Mutations in a minibinder and their predicted effects on binding

The target was the molybdopterin dinucleotide-binding domain-containing protein from Gemmatimonadota.

Target sequence, possibly a single domain of the protein: MSLASSPPLQVVGFWATRRGDAERGPLVRMRPDDAASRLMNEGDLVWVEGPRRQELATIALDPSLPRGGVAVRDIAGIAVSEIVRLVHPERERPRIPGRPA

Starting minibinder sequence: SSVRKYSPEEKERLLKEILEVIERFARRKGLGESFDYQARKIRDWIREPSKISYAFLDWLIRVKKLLEKLQ

All structures and effects on binding were computed rather than measured, and they may be mistaken.

Owing to Phe56Tyr, the complex was predicted to strengthen. Phe56, in the binder's third helix, had rested against target Glu23 and Gly25 and shared a backbone hydrogen bond with Glu23. Tyrosine lost that bond but also met target Arg24. Elsewhere, binder Phe35 reached target Leu56, and binder Asp36 formed a salt bridge with target Arg53. A hydroxyl-bearing ring may suit the polar loop around Glu23. This variant became the incumbent.

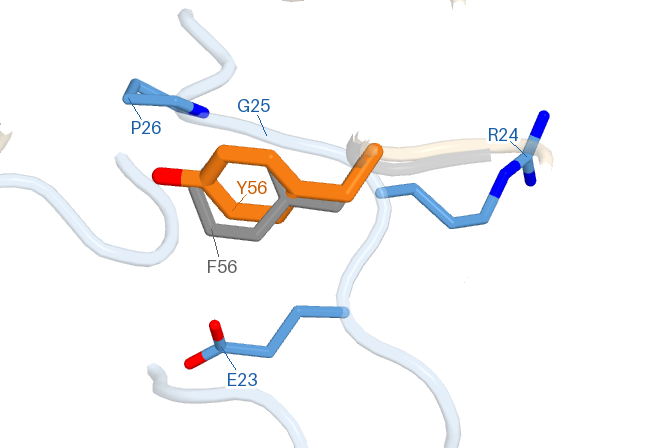
Phe56Tyr, with the old side chain in gray, the new in orange, and target Glu23, Arg24, Gly25 and Pro26 in blue. In every panel, a dashed line is a polar contact in that particular model; the discussion ignores those that don't recur across predictions.

Versus the incumbent, the Glu9Lys/Phe35Gly/Tyr37Gly variant was predicted to be a far weaker binder. Binder Phe35, in the second helix, had lain against target Trp47 and Leu56, whereas glycine only grazed target residues 52 to 54. Binder position 37 remained marginal and position 9 had no lasting contact. Losing the Phe35 ring was a plausible cause, although the glycines may also have loosened the helix.

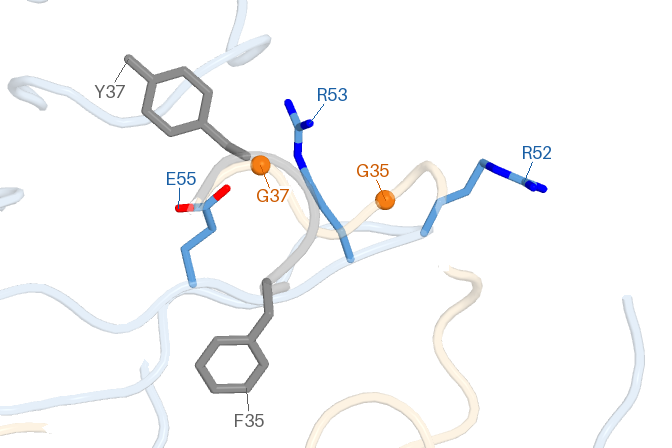
Phe35Gly and Tyr37Gly near target Arg52, Arg53 and Glu55, with the old binder laid onto the new pose.

The next change was Phe25Leu, and its modelled effect was a looser hold. Neither the incumbent's phenylalanine nor the leucine, in the binder's first helix, touched the target consistently. Binder Ser34 gained contacts with target Trp47 and Gln54, while binder Asp36 lost its salt bridge. The contacts offered no clear explanation.

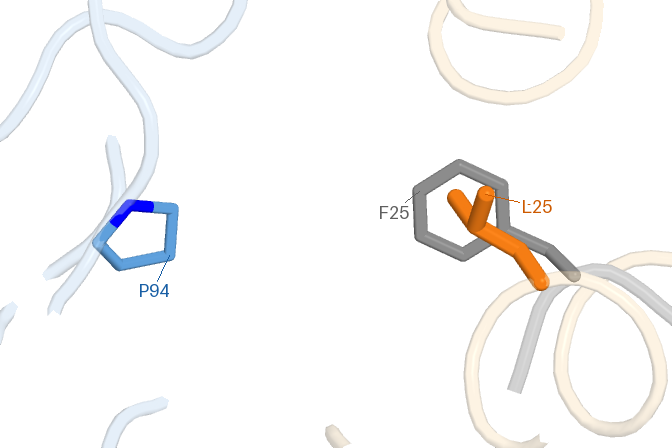
Phe25Leu, shown with target Pro94.

Owing to Arg62Leu, the complex was expected to weaken. From the binder's third helix, Arg62 had hydrogen-bonded to the backbone of target Gly43 and leaned on Leu45. Leucine, shorter and without a side-chain donor, lost the bond and scarcely reached Leu45, suggesting that length mattered here. The binder also lost its Asp36 salt bridge and the contact of its Leu66 with target Glu90.

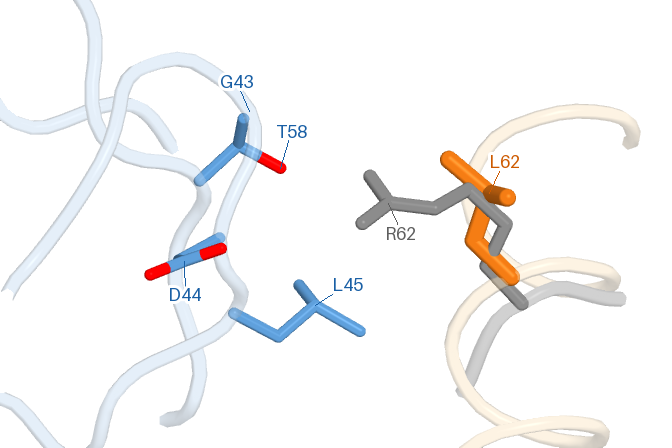
Arg62Leu beside target Gly43, Asp44, Leu45 and Thr58.

Against the incumbent, Ser34Asp/Val63Tyr/Leu66Val was computed to bind far more weakly. Binder Val63 and Leu66 had covered target Leu45 and Leu56, with Leu66 extending to Pro89 and Glu90, while binder Ser34 had made only light contact. The variant could not be placed reliably, so its contacts were unknown. Crowding at position 63 and a gap at 66 might have spoiled the hydrophobic fit.

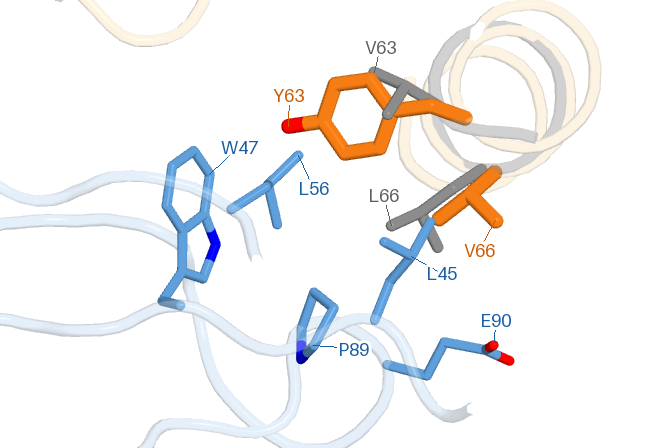
Leu66Val and Val63Tyr laid onto the earlier pose, near target Leu45, Trp47, Leu56 and Pro89.

With Gly30Trp, the predicted hold was about the same. The glycine, in a binder loop, had made no stable contact, and tryptophan merely brushed target Ile96, apparently burying little of its ring. Salt bridges appeared from binder Glu33 to target Arg53 and from binder Lys41 to target Asp74, while that of binder Asp36 disappeared. The mutation was not retained.

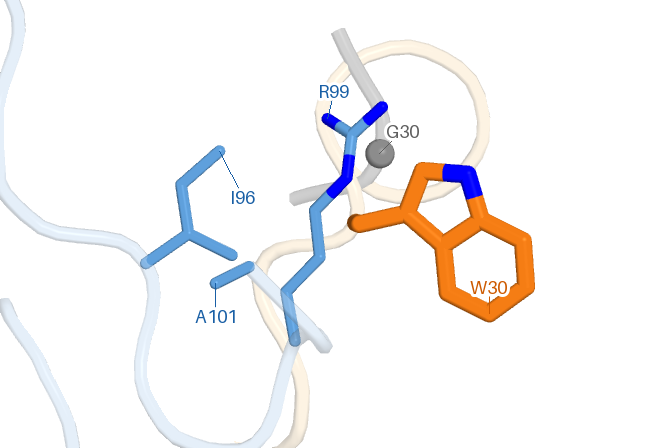
Gly30Trp with target Ile96, Arg99 and Ala101.

Owing to Glu33Gly/Ser34Leu/Arg62Lys, the modelled complex weakened. Binder Leu34 settled against target Trp47, but position 33 lost its faint contact with target Arg53, and binder Asp36 lost its salt bridge. Binder Lys62 lacked arginine's bond to target Gly43 and hardly met Leu45. These losses may together have outweighed the new hydrophobic contact.

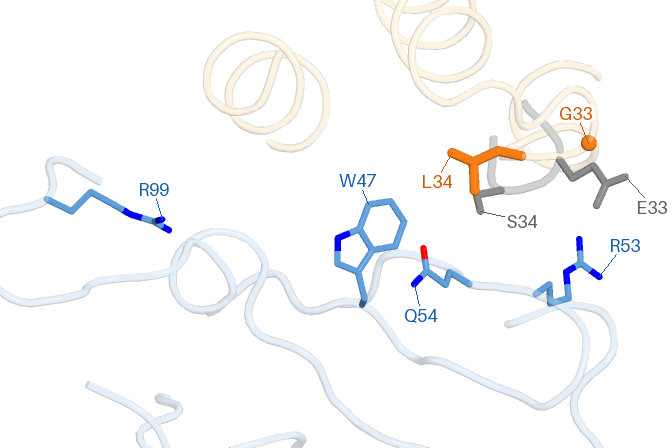
Ser34Leu and Glu33Gly near target Trp47, Arg53 and Gln54.

Relative to the incumbent, Phe35His was predicted to be the weaker binder. Histidine left target Trp47 and Leu56 for Arg53, forming hydrogen bonds with the backbone of Arg52 and Gln54. The pose shifted: binder Lys29 and Ile22 took up the vacated surface, while binder Lys41 and Ser53 lost their links to target Glu23. A nonpolar ring at position 35 therefore seemed to help position the whole binder.

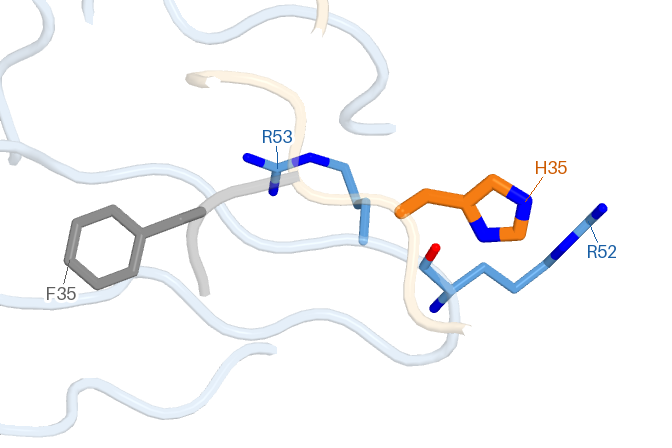
Phe35His near target Arg52 and Arg53, with the old binder laid onto the new pose.

The change Leu31Met/Tyr37Phe/Leu66Val gave a far looser computed hold. Previously marginal binder positions gained contacts, Met31 with target Trp47 and Gln54, and Phe37 with target Ala76. Binder Val66, however, kept only target Pro89, giving up Leu45, Leu56 and Glu90. Binder Val63 also left target Leu45, and binder Phe35 left target Leu56. Valine may have been too short for this patch, though it was never tested alone.

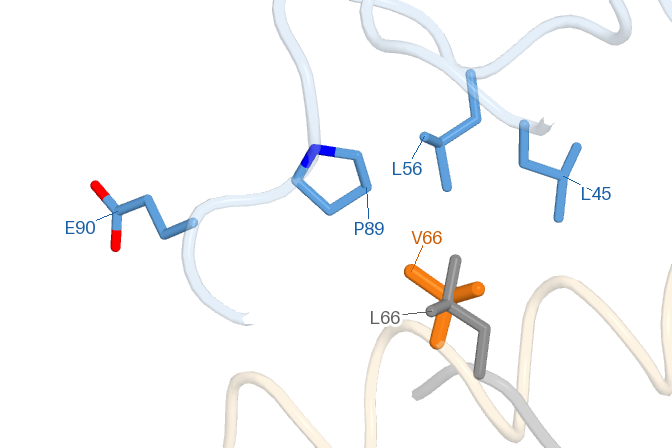
Leu66Val among target Leu45, Leu56, Pro89 and Glu90.

Owing to Phe35Ala/Ala55Leu/Tyr56Ala, the complex was predicted to weaken greatly. Binder Ala35 no longer reached target Trp47 or Leu56, and binder Ala56 offered only a backbone hydrogen bond to target Glu23 where tyrosine had covered the loop. Binder Leu55 met target Arg24, as alanine had. Removing both rings probably cost more than new contacts elsewhere could repay.

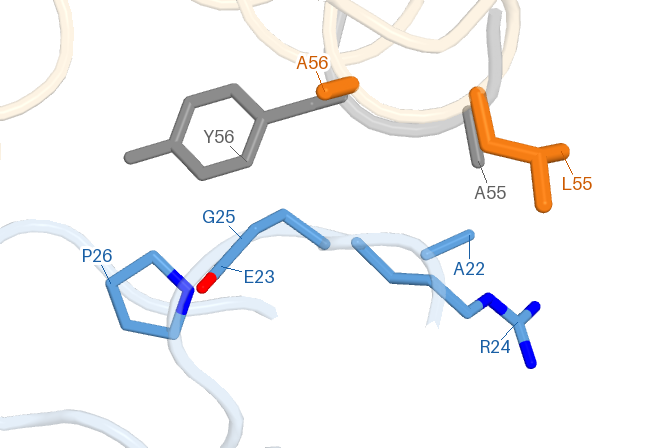
Tyr56Ala and Ala55Leu beside target residues Ala22 to Pro26.

Compared with the incumbent, Tyr37Phe/Gln38Met/Lys69Leu was expected to bind more weakly. Binder Phe37 and Met38 turned glancing contacts into packing, with target Ala76 and Pro26 respectively. Leucine at binder position 69 could not keep lysine's salt bridge to target Glu90, and the bridges from binder Lys41 and Asp36 also vanished. The added nonpolar contact apparently did not offset the lost charge pairing.

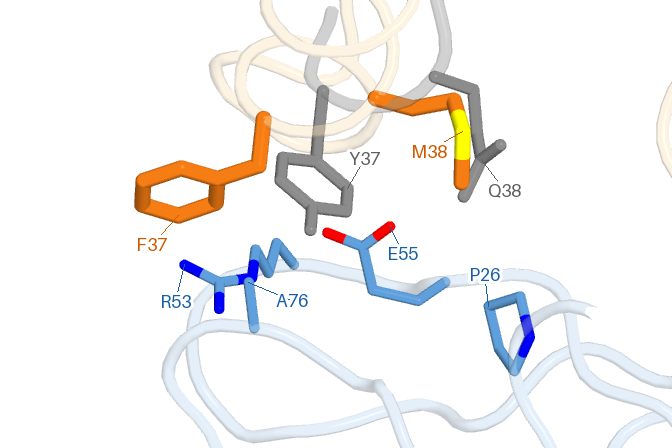
Tyr37Phe and Gln38Met with target Pro26, Arg53, Glu55 and Ala76.

For Tyr56Gln, the modelled effect was a much looser hold. Glutamine stayed against target Glu23 and hydrogen-bonded to the Gly25 backbone, but lost tyrosine's packing with Arg24 and Gly25. The binder's Asp36 salt bridge was again absent. Polarity alone seemed a poor substitute for a broad, flat ring over this loop.

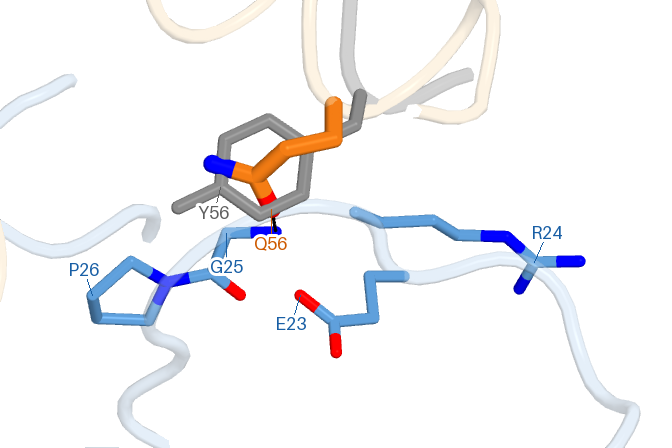
Tyr56Gln beside target Glu23, Arg24, Gly25 and Pro26.

Owing to Ser34His/Lys41Arg/Lys69Ser, the computed complex weakened sharply. Binder Lys41 and Lys69 had paired with target Glu23 and Glu90, and binder Ser34 had skimmed target Arg53 and Gln54. No dependable arrangement emerged for the variant, leaving the cause unresolved, although serine could not have preserved the Glu90 salt bridge.

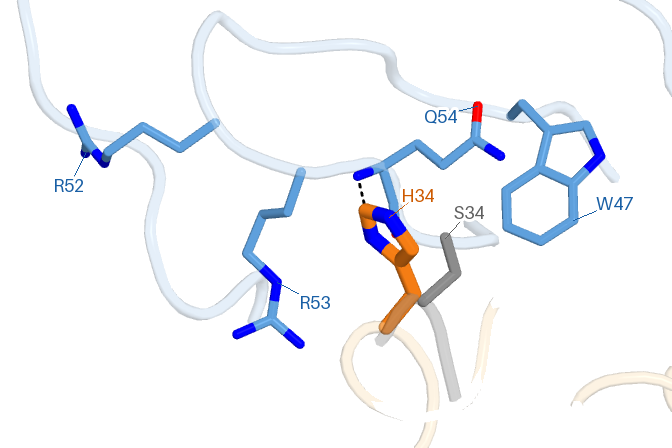
Ser34His near target Trp47, Arg52, Arg53 and Gln54.

Versus the incumbent, Glu33Arg/Asp36Glu/Tyr37Gly was predicted to be the stronger binder. In the binder's second helix, position 33 still only grazed target Arg53, Glu36 touched it lightly without aspartate's salt bridge, and Gly37 lost tyrosine's faint contacts. These contacts did not explain the gain, but suggested that the bridge was dispensable. The variant, which retained Tyr56, became the incumbent.

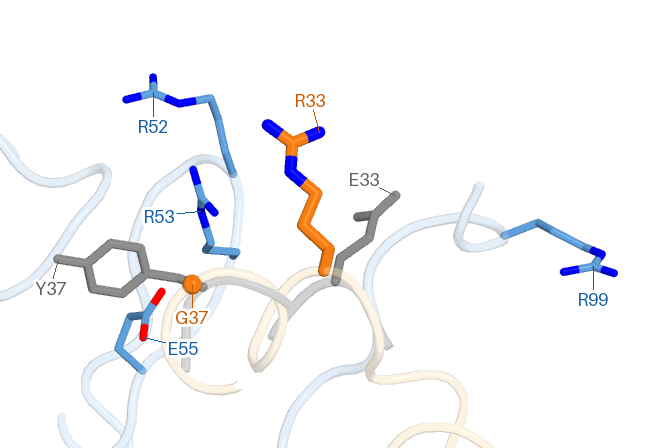
Glu33Arg and Tyr37Gly with target Arg52, Arg53, Glu55 and Arg99.

The next change, the reversion Tyr56Phe, left the predicted hold far looser. Phenylalanine lay against target Glu23, Arg24 and Gly25 just as tyrosine had, so the contacts did not account for the loss. The comparison again pointed to the hydroxyl, although no hydrogen-bond partner was identified.

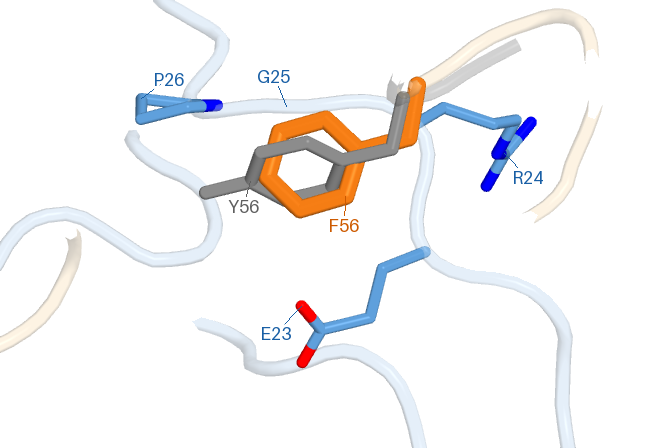
Tyr56Phe beside target Glu23, Arg24, Gly25 and Pro26.

Owing to Leu31Ala/Gln38Met/Arg62Pro, the complex was expected to weaken. Binder position 31 exchanged packing against target Trp47 for a backbone hydrogen bond to Arg53, and position 38 lost its slight contact with target Pro26. Binder Pro62 gave up the bond to target Gly43 and most of the contact with Leu45. Lacking an amide hydrogen, proline may also have disturbed the third helix.

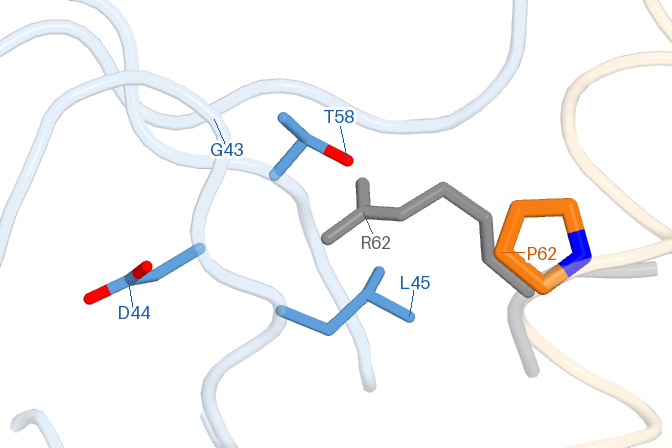
Arg62Pro near target Gly43, Asp44, Leu45 and Thr58.

Against the incumbent, Leu31Glu/Phe35Asp/Leu70Phe was computed to be a far weaker binder. Both new carboxylates abandoned target Trp47, and binder Asp35 also left target Leu56. Binder Phe70 kept target Pro89 but lost Glu90, and binder Ser34 lost its bond to the backbone of target Gln54. The cost of burying charge against hydrophobic side chains was a likely contributor.

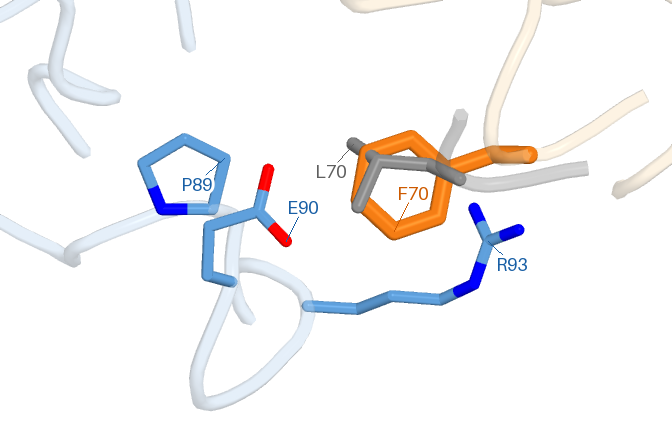
Leu70Phe with target Pro89, Glu90 and Arg93.

With Leu31Asn/Ser34Ala/Arg62Lys, the modelled hold was neither appreciably tighter nor looser. Binder Asn31 traded target Trp47 for a hydrogen bond to Gln54, against which binder Ala34 now rested in place of serine's bond. Binder Lys62 lost the bond to target Gly43 but stayed on Leu45. New backbone hydrogen bonds, from binder Phe35 and Glu36 to target Gln54 and Glu55, may have compensated. The incumbent was kept.

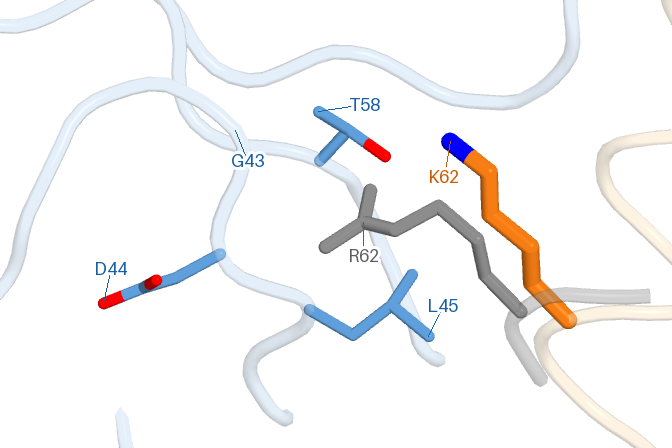
Arg62Lys beside target Gly43, Asp44, Leu45 and Thr58.

The best design overall carried Glu33Arg/Asp36Glu/Tyr37Gly/Phe56Tyr and was predicted to bind far better than the starting design, through a confidently modelled interface.

Its sequence was: SSVRKYSPEEKERLLKEILEVIERFARRKGLGRSFEGQARKIRDWIREPSKISYAYLDWLIRVKKLLEKLQ

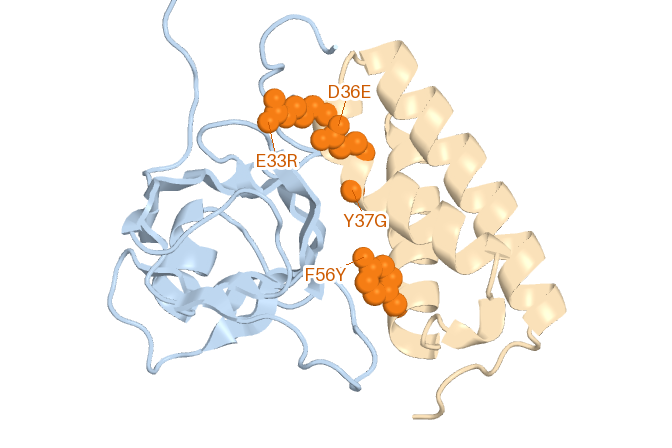
The final complex, with the target in pale blue, the binder in pale orange and the side chains that differ from the start as orange spheres.

The predictions favored an interface carried mainly by the binder's third helix. Position 56 did best with tyrosine over the target's Glu23 to Gly25 loop, where neither phenylalanine nor glutamine matched it. Binder Trp59, Val63 and Leu66 supplied hydrophobic cover for target Leu45 and Leu56, and binder Leu70 extended it to target Pro89. Trp59 also hydrogen-bonded to target Thr58, but was never varied. Long, positively charged binder side chains suited the rim: Arg62 by target Gly43 and Leu45, Lys41 by target Glu23, and Lys69 by target Glu90. Lysine at 62 was tolerated in one combination, and Lys41 and Lys69 were changed only alongside other residues.

On the binder's second helix, the predictions favored Phe35 against target Trp47 and Leu56, supported by Leu31 and a small residue at 34, whereas positions 33, 36 and 37 needed no close contact. They disfavored small, polar or charged replacements at 35, leucine at 25 or 62 and, within combined mutations, proline at 62 or valine at 66. Extra contacts at the periphery did not rescue predicted binding when the binder's aromatic anchors or central hydrophobic packing were lost.